Ranking nanobody edits against a RelE/ParE family toxin

The target is a type II toxin-antitoxin system RelE/ParE family toxin from Methanobacteriaceae.

Target sequence: MAYKIIIQPALKDKFDKLEHTNYKEYKMLSKKLEEMATHATIPLNHRKLFNEFEKPLLGYKWIEINDKILIFKLDQSKEVIHLYDYMPQKDIFRFKP

Starting nanobody, numbered sequentially along its chain: QVQLVETGGGLVQPGGSLRLSCTASGFTFGDYAMNWVRQAPGKGLEWLSGIFERGKIIYYADSVKGRFTISRDNAKNTLYLQMNSLQPDDTAVYFCARKERGSPSGDFAYWGQGTQVTVSS

Computed backbone of the complex, before any changes:
């Protein structure tokens, strides 16, 4: 079952900047996102493949990609993954949707 | 040479729907992310939506999220924009656009001629 990935507007600016400043990392990230879209049901069924936030951010999840984290939400009913942020893991306490 | 040709614009009443198409030639379409941008009368360019090479990774501007749907058919070298719940302030010339790799946000190197969308009672 293949999902669509919808990138939130604020994250678009980060991705555009990354494409400009570090194309290699951008392409690696893009490939990982395509893998997530193709195999979304597998990560959902294996809690080891992602981490969860506590309240008030319950429902947001994250995974590690290199030295950074990708923050997302999953909408199973629409088969969509919503991406919210991509940041160094040390900055996770700054995440605000 | 890179060519992008938008079609599907027209006059619709508020609440109506239109489907825009953009036919690409002169490059390997499936190797590039594609975008829709519009320009309303008297305003600057507004980026609306983007879609990655394989069609799985999608961006929407807040102004169109939930009303517009971007898609692509790489076998037909065609980009689509389904526009629902159209309102008068959606009136604009709509362009499909391709960025150069590594370009800053909003920096598009290739554009079509555009297609006019007019939403009016």
């Amino acid at each position: 079952m293949a999902y669509k990935i919808i990138i939130q507007p604020a994250l678009k600016d980060k991705f555009d900047k990354l494409e400009h400043t570090n194309y290699k990392e951008y392409k690696m990230l893009s490939k990982k996102l395509e893998e997530m879209a193709t195999h979304a049901t597998i990560p959902l069924n294996h809690r080891k493949l992602f981490n969860e936030f506590e309240k008030p951010l319950l429902g947001y999840k994250w995974i590690e990609i290199n030295d950074k984290i990708l923050i997302f939400k999953l909408d199973q009913s629409k088969e969509v993954i919503h991406l919210y942020d991509y940041m160094p893991q040390k900055d996770i306490f700054r995440f605000k949707p | 040479q890179v060519q992008l040709v938008e079609t599907g614009g027209g006059l619709v009443q508020p609440g109506g729907s239109l489907r825009l198409s953009c036919t690409a030639s002169g490059f390997t379409f499936g190797d590039y992310a594609m975008n829709w941008v519009r320009q309303a009368p008297g305003k600057g360019l507004e980026w609306l939506s983007g879609i990655f090479e394989r069609g799985k990774i999608i961006y929407y501007a807040d102004s169109v999220k939930g009303r517009f749907t971007i898609s692509r058919d790489n076998a037909k070298n065609t980009l689509y924009l389904q526009m629902n719940s159209l309102q008068p302030d959606d009136t604009a010339v709509y362009f499909c656009a391709r960025k150069e790799r590594g370009s800053p946000s909003g920096d598009f190197a290739y554009w079509g001629q555009g297609t006019q969308v007019t939403v009016s009672s």

All structures and outcomes here are computed rather than measured, with each effect drawn from a comparison of predicted interfaces.

What happens when the binder's CDR2 takes the paired edit p.Ile57Leu/p.Ile58Trp?

Prediction: The variant ranks lower than the starting design, which remains the template, the best design so far and the base for each trial. In it, Ile57 rests against target Ile5, Ile7 and Leu33, while the Ile58 backbone hydrogen-bonds to the target strand at Ile5 and Ile7. The variant has no reliable placement. Reshaping these side chains may disturb the strand pairing, though neither edit can be blamed alone.

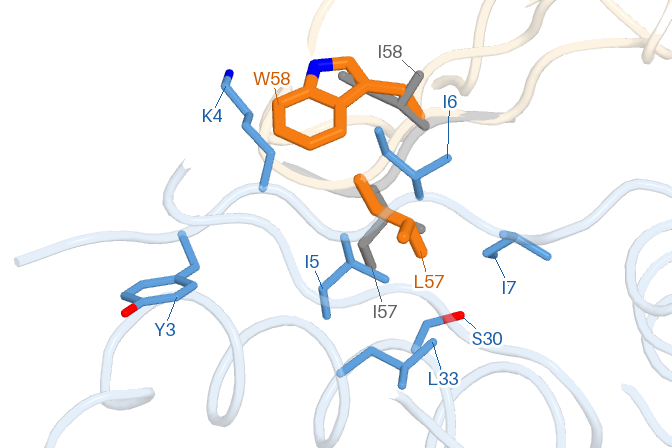
Close-up of p.Ile57Leu/p.Ile58Trp laid onto the template's pose, with old side chains gray, new ones orange and target residues, including Ile5, Ile7 and Leu33, blue. Only one of the repeated predictions is pictured each time, with dashes for its possible hydrogen bonds; the text follows the consensus of the predictions, so the two can differ.

How does a larger aromatic ring fare in CDR2, with p.Tyr59Trp?

Prediction: It ranks lower. Binder Tyr59 lies against target Ile7 and Lys12, whereas with tryptophan the binding geometry becomes uncertain. The double ring may be too bulky for that surface.

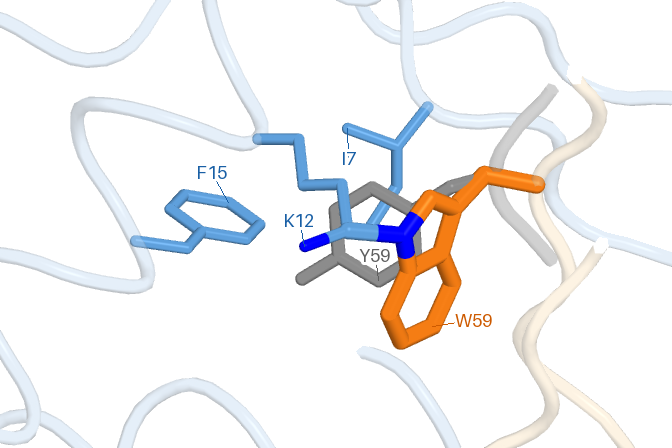
The edit p.Tyr59Trp with target Ile7, Lys12 and Phe15.

What does reversing a CDR2 charge do, as in p.Arg54Glu?

Prediction: The rank is about unchanged, and the template stays. Binder Arg54 forms a salt bridge with target Glu34, and glutamate puts a like charge there instead. Elsewhere, binder Lys56 gains a hydrogen bond to target Thr38, while binder Gly102 loses one to target His20. The salt bridge may be worth little, or these shifts may offset its loss.

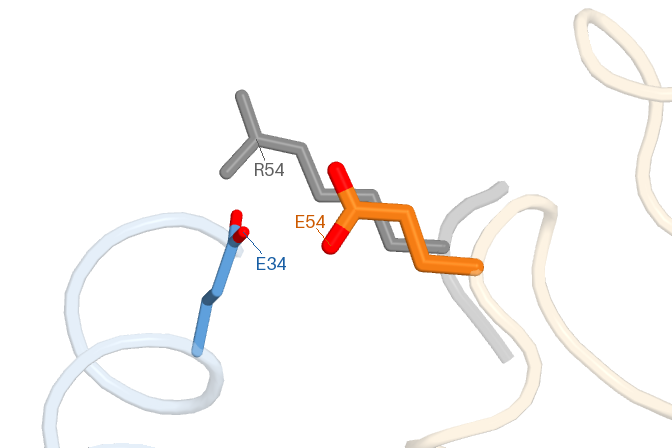
The edit p.Arg54Glu beside target Glu34.

Moving to CDR3, what would you expect from p.Arg101Tyr?

Prediction: This trial ranks lower. Binder Arg101 leans on target Tyr23, and although two tyrosines can stack, no dependable pose emerges. Perhaps a broad, rigid ring cannot settle where the flexible arginine does.

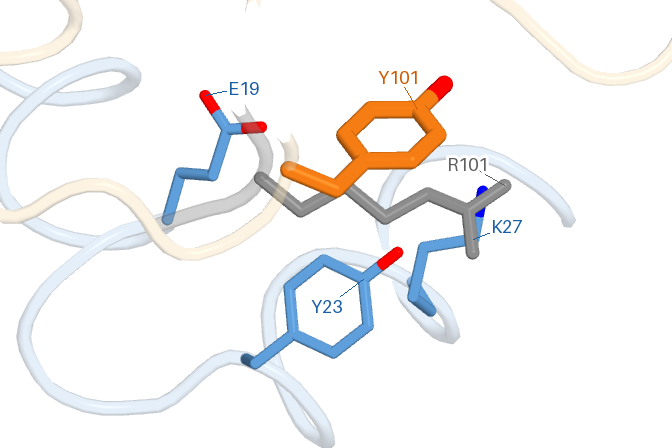
The edit p.Arg101Tyr with target Glu19, Tyr23 and Lys27.

Suppose a CDR3 edit keeps the charge and changes the shape: where does p.Lys99Arg land?

Prediction: Lower than the template. Binder Lys99 makes a salt bridge with target Asp16, but the arginine variant cannot be placed with confidence. Its wider charged group may fit this spot less easily.

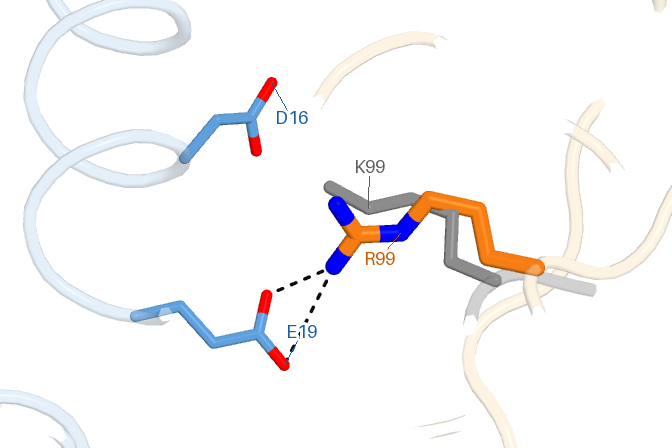
The edit p.Lys99Arg with target Asp16 and Glu19.

What follows when a small CDR1 residue becomes long and charged, in p.Ala33Lys?

Prediction: The design ranks far higher and becomes the template. Binder Ala33 has no consistent partner, while lysine both hydrogen-bonds to target Tyr26 and lies against it. Binder Lys56 gains a hydrogen bond to target Thr38, and binder Ile57 now meets target Glu34, although the bridge from binder Lys99 to target Asp16 goes. Lysine probably spans a gap that alanine leaves open, offering a hydrocarbon stem for packing and an amine for bonding.

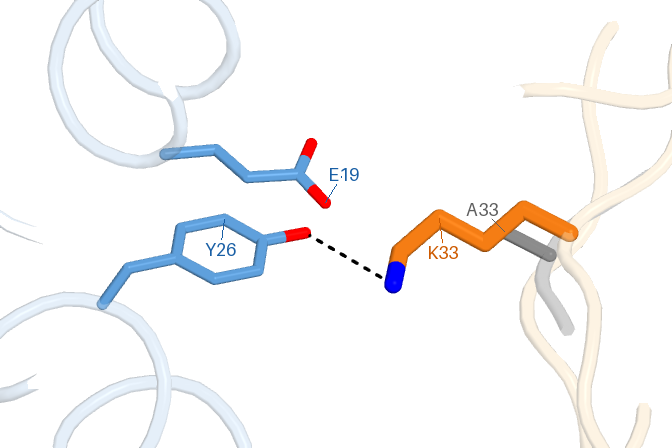
The edit p.Ala33Lys with target Glu19 and Tyr26.

With Lys33 carried forward, how does a positive charge do in CDR2, through p.Ile58Arg?

Prediction: It ranks far lower. Besides pairing its backbone with the target strand, binder Ile58 sits against target Ile6. Arginine leaves the pose unresolved. Isoleucine branches close to the backbone and favors an extended strand, so its replacement may cost both shape and hydrophobic contact.

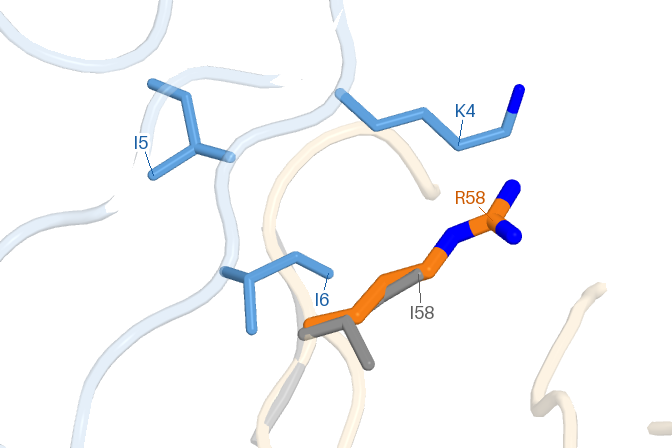
The edit p.Ile58Arg with target Lys4, Ile5 and Ile6.

And next door, what about p.Ile57Tyr?

Prediction: This too ranks far lower. Binder Ile57 nestles between Ile5 and Ile7 of the target strand and Leu33 and Glu34 of a target helix. No trustworthy arrangement appears with tyrosine, whose size and polar tip probably suit this largely hydrophobic groove poorly.

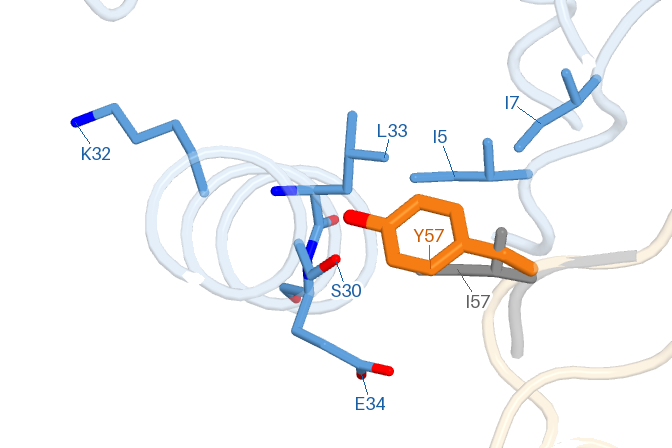
The edit p.Ile57Tyr laid onto the template's pose, near target Ile5, Ile7, Leu33 and Glu34.

What if the ring has no hydroxyl, as in p.Ile57Phe?

Prediction: The variant ranks lower than the template. Phenylalanine keeps target Ile5, Leu33 and Glu34 but trades Ile7 for Ser30. Binder Lys33 gains a salt bridge to target Glu19 and stops packing against target Tyr26, while binder Lys99 and Arg101 lose their links to target Glu19 and Tyr23, respectively. The ring seems to fit only by shifting the wider interface.

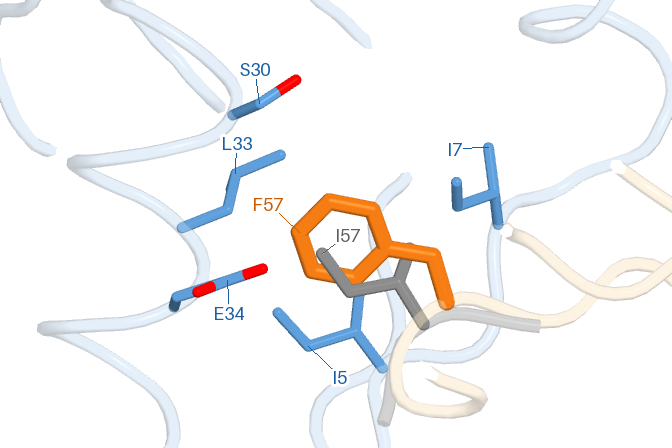
The edit p.Ile57Phe with target Ile5, Ile7, Ser30, Leu33 and Glu34.

How does the opposite exchange play out elsewhere in CDR2, with p.Phe52Ile?

Prediction: The result ranks far lower. Binder Phe52 presses on target Ile7, whereas isoleucine only grazes target Glu34. Binder Lys33 again swaps packing against target Tyr26 for a bridge to Glu19, and binder Ile57 and Arg101 lose contacts too. Isoleucine probably lacks the reach to cover target Ile7.

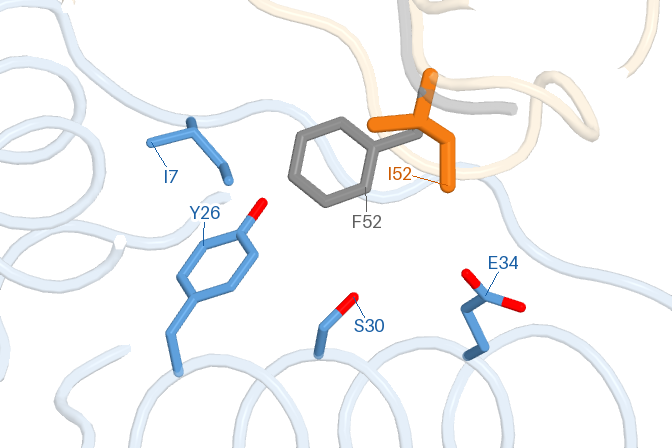
The edit p.Phe52Ile with target Ile7, Tyr26, Ser30 and Glu34.

What comes of editing CDR2 and CDR3 together, with p.Gly55Asp/p.Pro104Gln?

Prediction: The pair ranks about level with the template and is not kept. Binder position 55 hydrogen-bonds to target Lys4 through its backbone with either residue. Binder Pro104 has no stable contact in this template, and glutamine merely brushes target His20. Binder Lys33 gains a bridge to target Glu19, while binder Ser105 loses packing against target Asp16. Neither new side chain appears to add much.

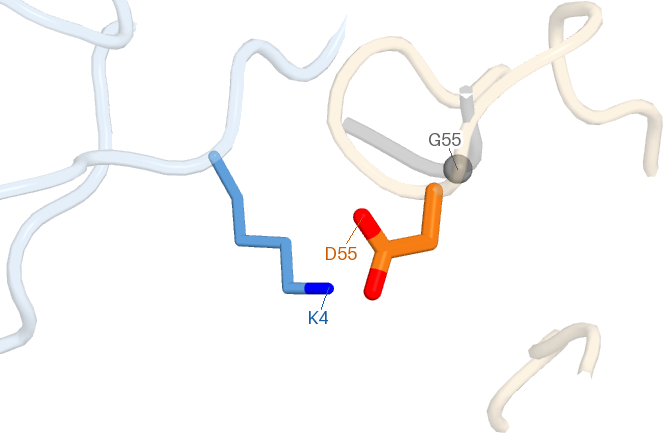
The edit p.Gly55Asp beside target Lys4.

Where does a stiffer CDR3 residue leave the design, in p.Ser105Pro?

Prediction: It ranks higher, and Pro105 joins the template. Serine hydrogen-bonds to target Lys12 and Asp16 and touches the latter. Proline gives up those bonds and lies against Asp16 and Lys17 on the target helix. Binder Pro104 now meets target His20, and binder Lys33 exchanges packing against target Tyr26 for a bridge to Glu19. Consecutive prolines may hold the loop in a shape that matches the helix.

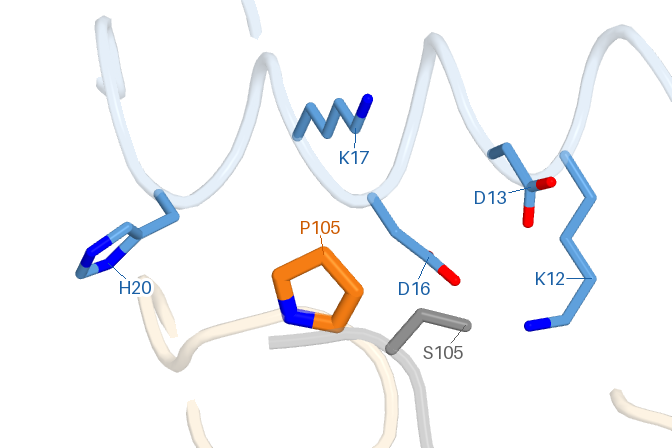
The edit p.Ser105Pro with target Lys12, Asp16, Lys17 and His20.

What if two CDR2 aromatics become charged, through p.Phe52Arg/p.Tyr59Glu?

Prediction: That combination ranks far lower. Both binder rings contact target Ile7, and Tyr59 also meets target Lys12. Glutamate could in principle pair with that lysine, but the variant finds no convincing pose. Surrounding a hydrophobic residue with charges is a plausible cost, though the two edits cannot be separated here.

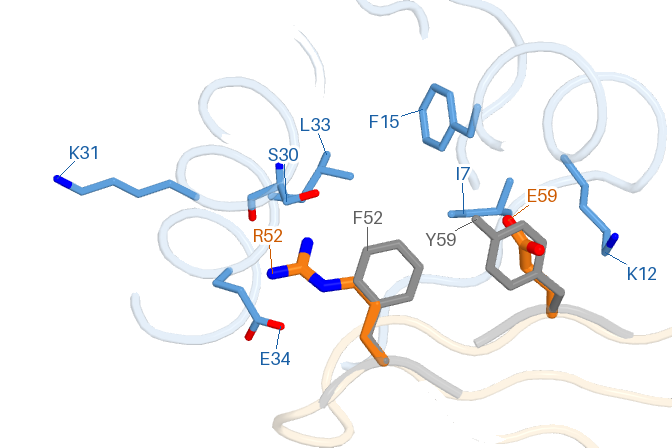
The edits p.Phe52Arg/p.Tyr59Glu laid onto the template's pose, near target Ile7, Lys12, Phe15 and Glu34.

What is the effect of neutralizing a CDR3 acid with p.Glu100Gln?

Prediction: The design ranks lower. Binder Glu100 only skims target Glu19, and glutamine has no lasting contact, so direct contacts explain little. However, target Glu19 loses its salt bridge with binder Lys99 and its hydrogen bond with the binder's Gly102 backbone. Glu100 may help position its neighbors in the loop.

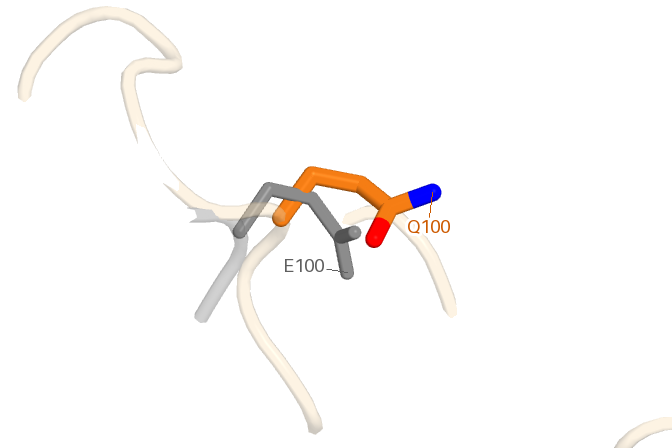
The edit p.Glu100Gln, with no target residue close enough to draw.

Back in CDR2, how would you rank p.Ile58Gln/p.Tyr59Phe?

Prediction: Lower than the template. Binder Gln58 preserves the strand pairing and the contact with target Ile6, while binder Phe59 keeps target Ile7 and Lys12 and adds Phe15. These local contacts do not explain the drop. Further off, binder Lys33 and Phe52 gain packing, but Lys33 loses its polar links to target Glu19 and Tyr26, and binder Gly55 its bond to target Lys4. Those losses may outweigh the gains, with either edit or both responsible.

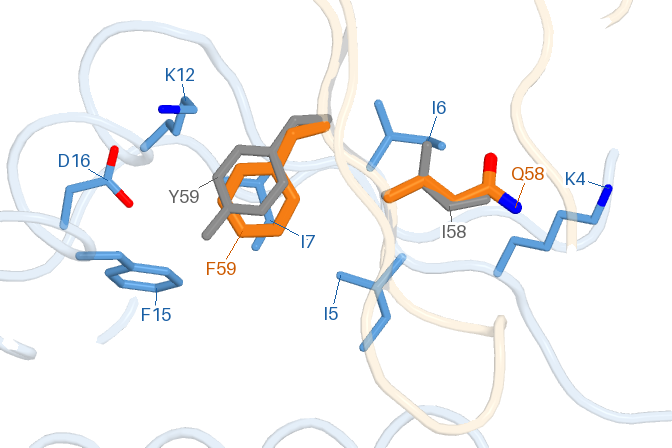
The edits p.Ile58Gln/p.Tyr59Phe with target Ile5, Ile6, Ile7, Lys12 and Phe15.

What happens when CDR2 and CDR3 each shed a positive charge, in p.Lys56Asn/p.Arg101Pro?

Prediction: The pair ranks higher, and both edits enter the template. Binder Asn56 retains lysine's backbone pairing with target Ile5 and contact with Ala37, and adds a hydrogen bond to target Glu34. Binder Pro101 sits against target Tyr23, which arginine hardly reaches in the preceding template. Binder Lys33 regains packing against target Tyr26 but loses its polar links to Tyr26 and Glu19. The new hydrogen bond, the ring contact or both could account for the gain.

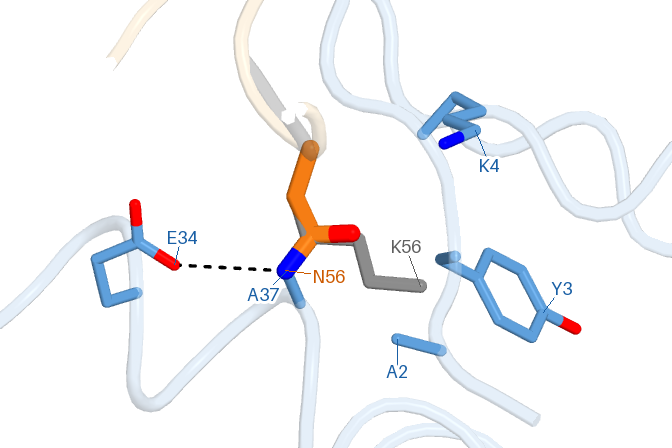
The edit p.Lys56Asn with target Lys4, Glu34 and Ala37.

On this template, what does p.Ile57Tyr/p.Gly102Ser do across CDR2 and CDR3?

Prediction: It ranks far lower. In the template, Ile57 fills its groove and the Gly102 backbone hydrogen-bonds to target Glu19 and His20. The variant's position on the target is uncertain. Tyr57 alone ranks far lower on an earlier template and may be explanation enough, leaving the effect of Ser102 unknown.

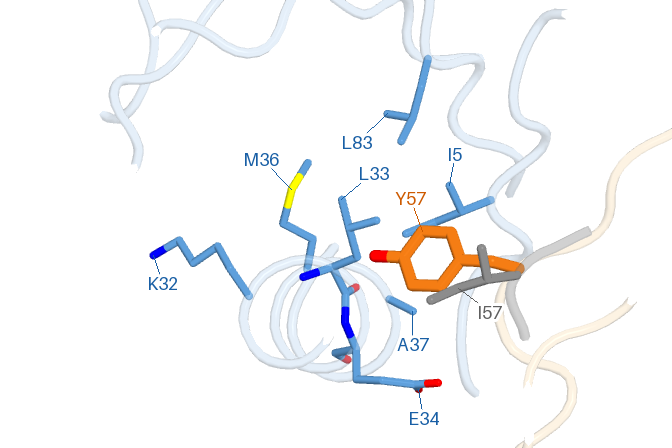
The edit p.Ile57Tyr laid onto the template's pose, near target Ile5, Leu33, Glu34 and Ala37.

The best design overall carries p.Ala33Lys/p.Lys56Asn/p.Arg101Pro/p.Ser105Pro. It ranks far higher than the start, and its interface is predicted with confidence.

Final sequence: QVQLVETGGGLVQPGGSLRLSCTASGFTFGDYKMNWVRQAPGKGLEWLSGIFERGNIIYYADSVKGRFTISRDNAKNTLYLQMNSLQPDDTAVYFCARKEPGSPPGDFAYWGQGTQVTVSS

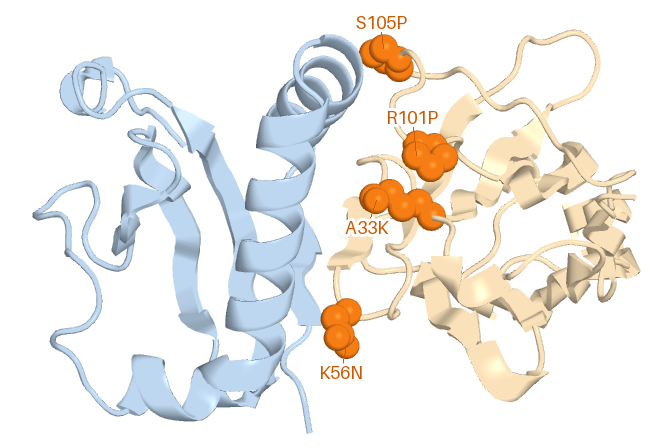
The whole final complex, with the target pale blue, the binder pale orange and side chains that differ from the start as orange spheres.

So what does this target want from a binder? The predictions favor a CDR2 whose backbone at positions 56 and 58 pairs with the target strand at Ile5 and Ile7. Around that pairing they favor closely fitted hydrophobic side chains: isoleucine at binder positions 57 and 58, with the aromatic Phe52 and Tyr59 retained. In CDR1, they favor a lysine at 33 that reaches target Tyr26.

In CDR3, the predictions favor keeping Lys99 and the Gly102 backbone engaged with target Glu19, with Glu100 in apparent support, and setting Pro105 against target Asp16 and Lys17. Binder Pro101 on target Tyr23 and binder Asn56 bonded to target Glu34 are favored as a pair.

The edits tried at binder positions 54, 55 and 104 make little predicted difference. The ones to avoid, by these predictions, are aromatic rings at 57, arginine at 58 or 99, tryptophan at 59, tyrosine at 101, and loss of the ring at 52 or the acid at 100.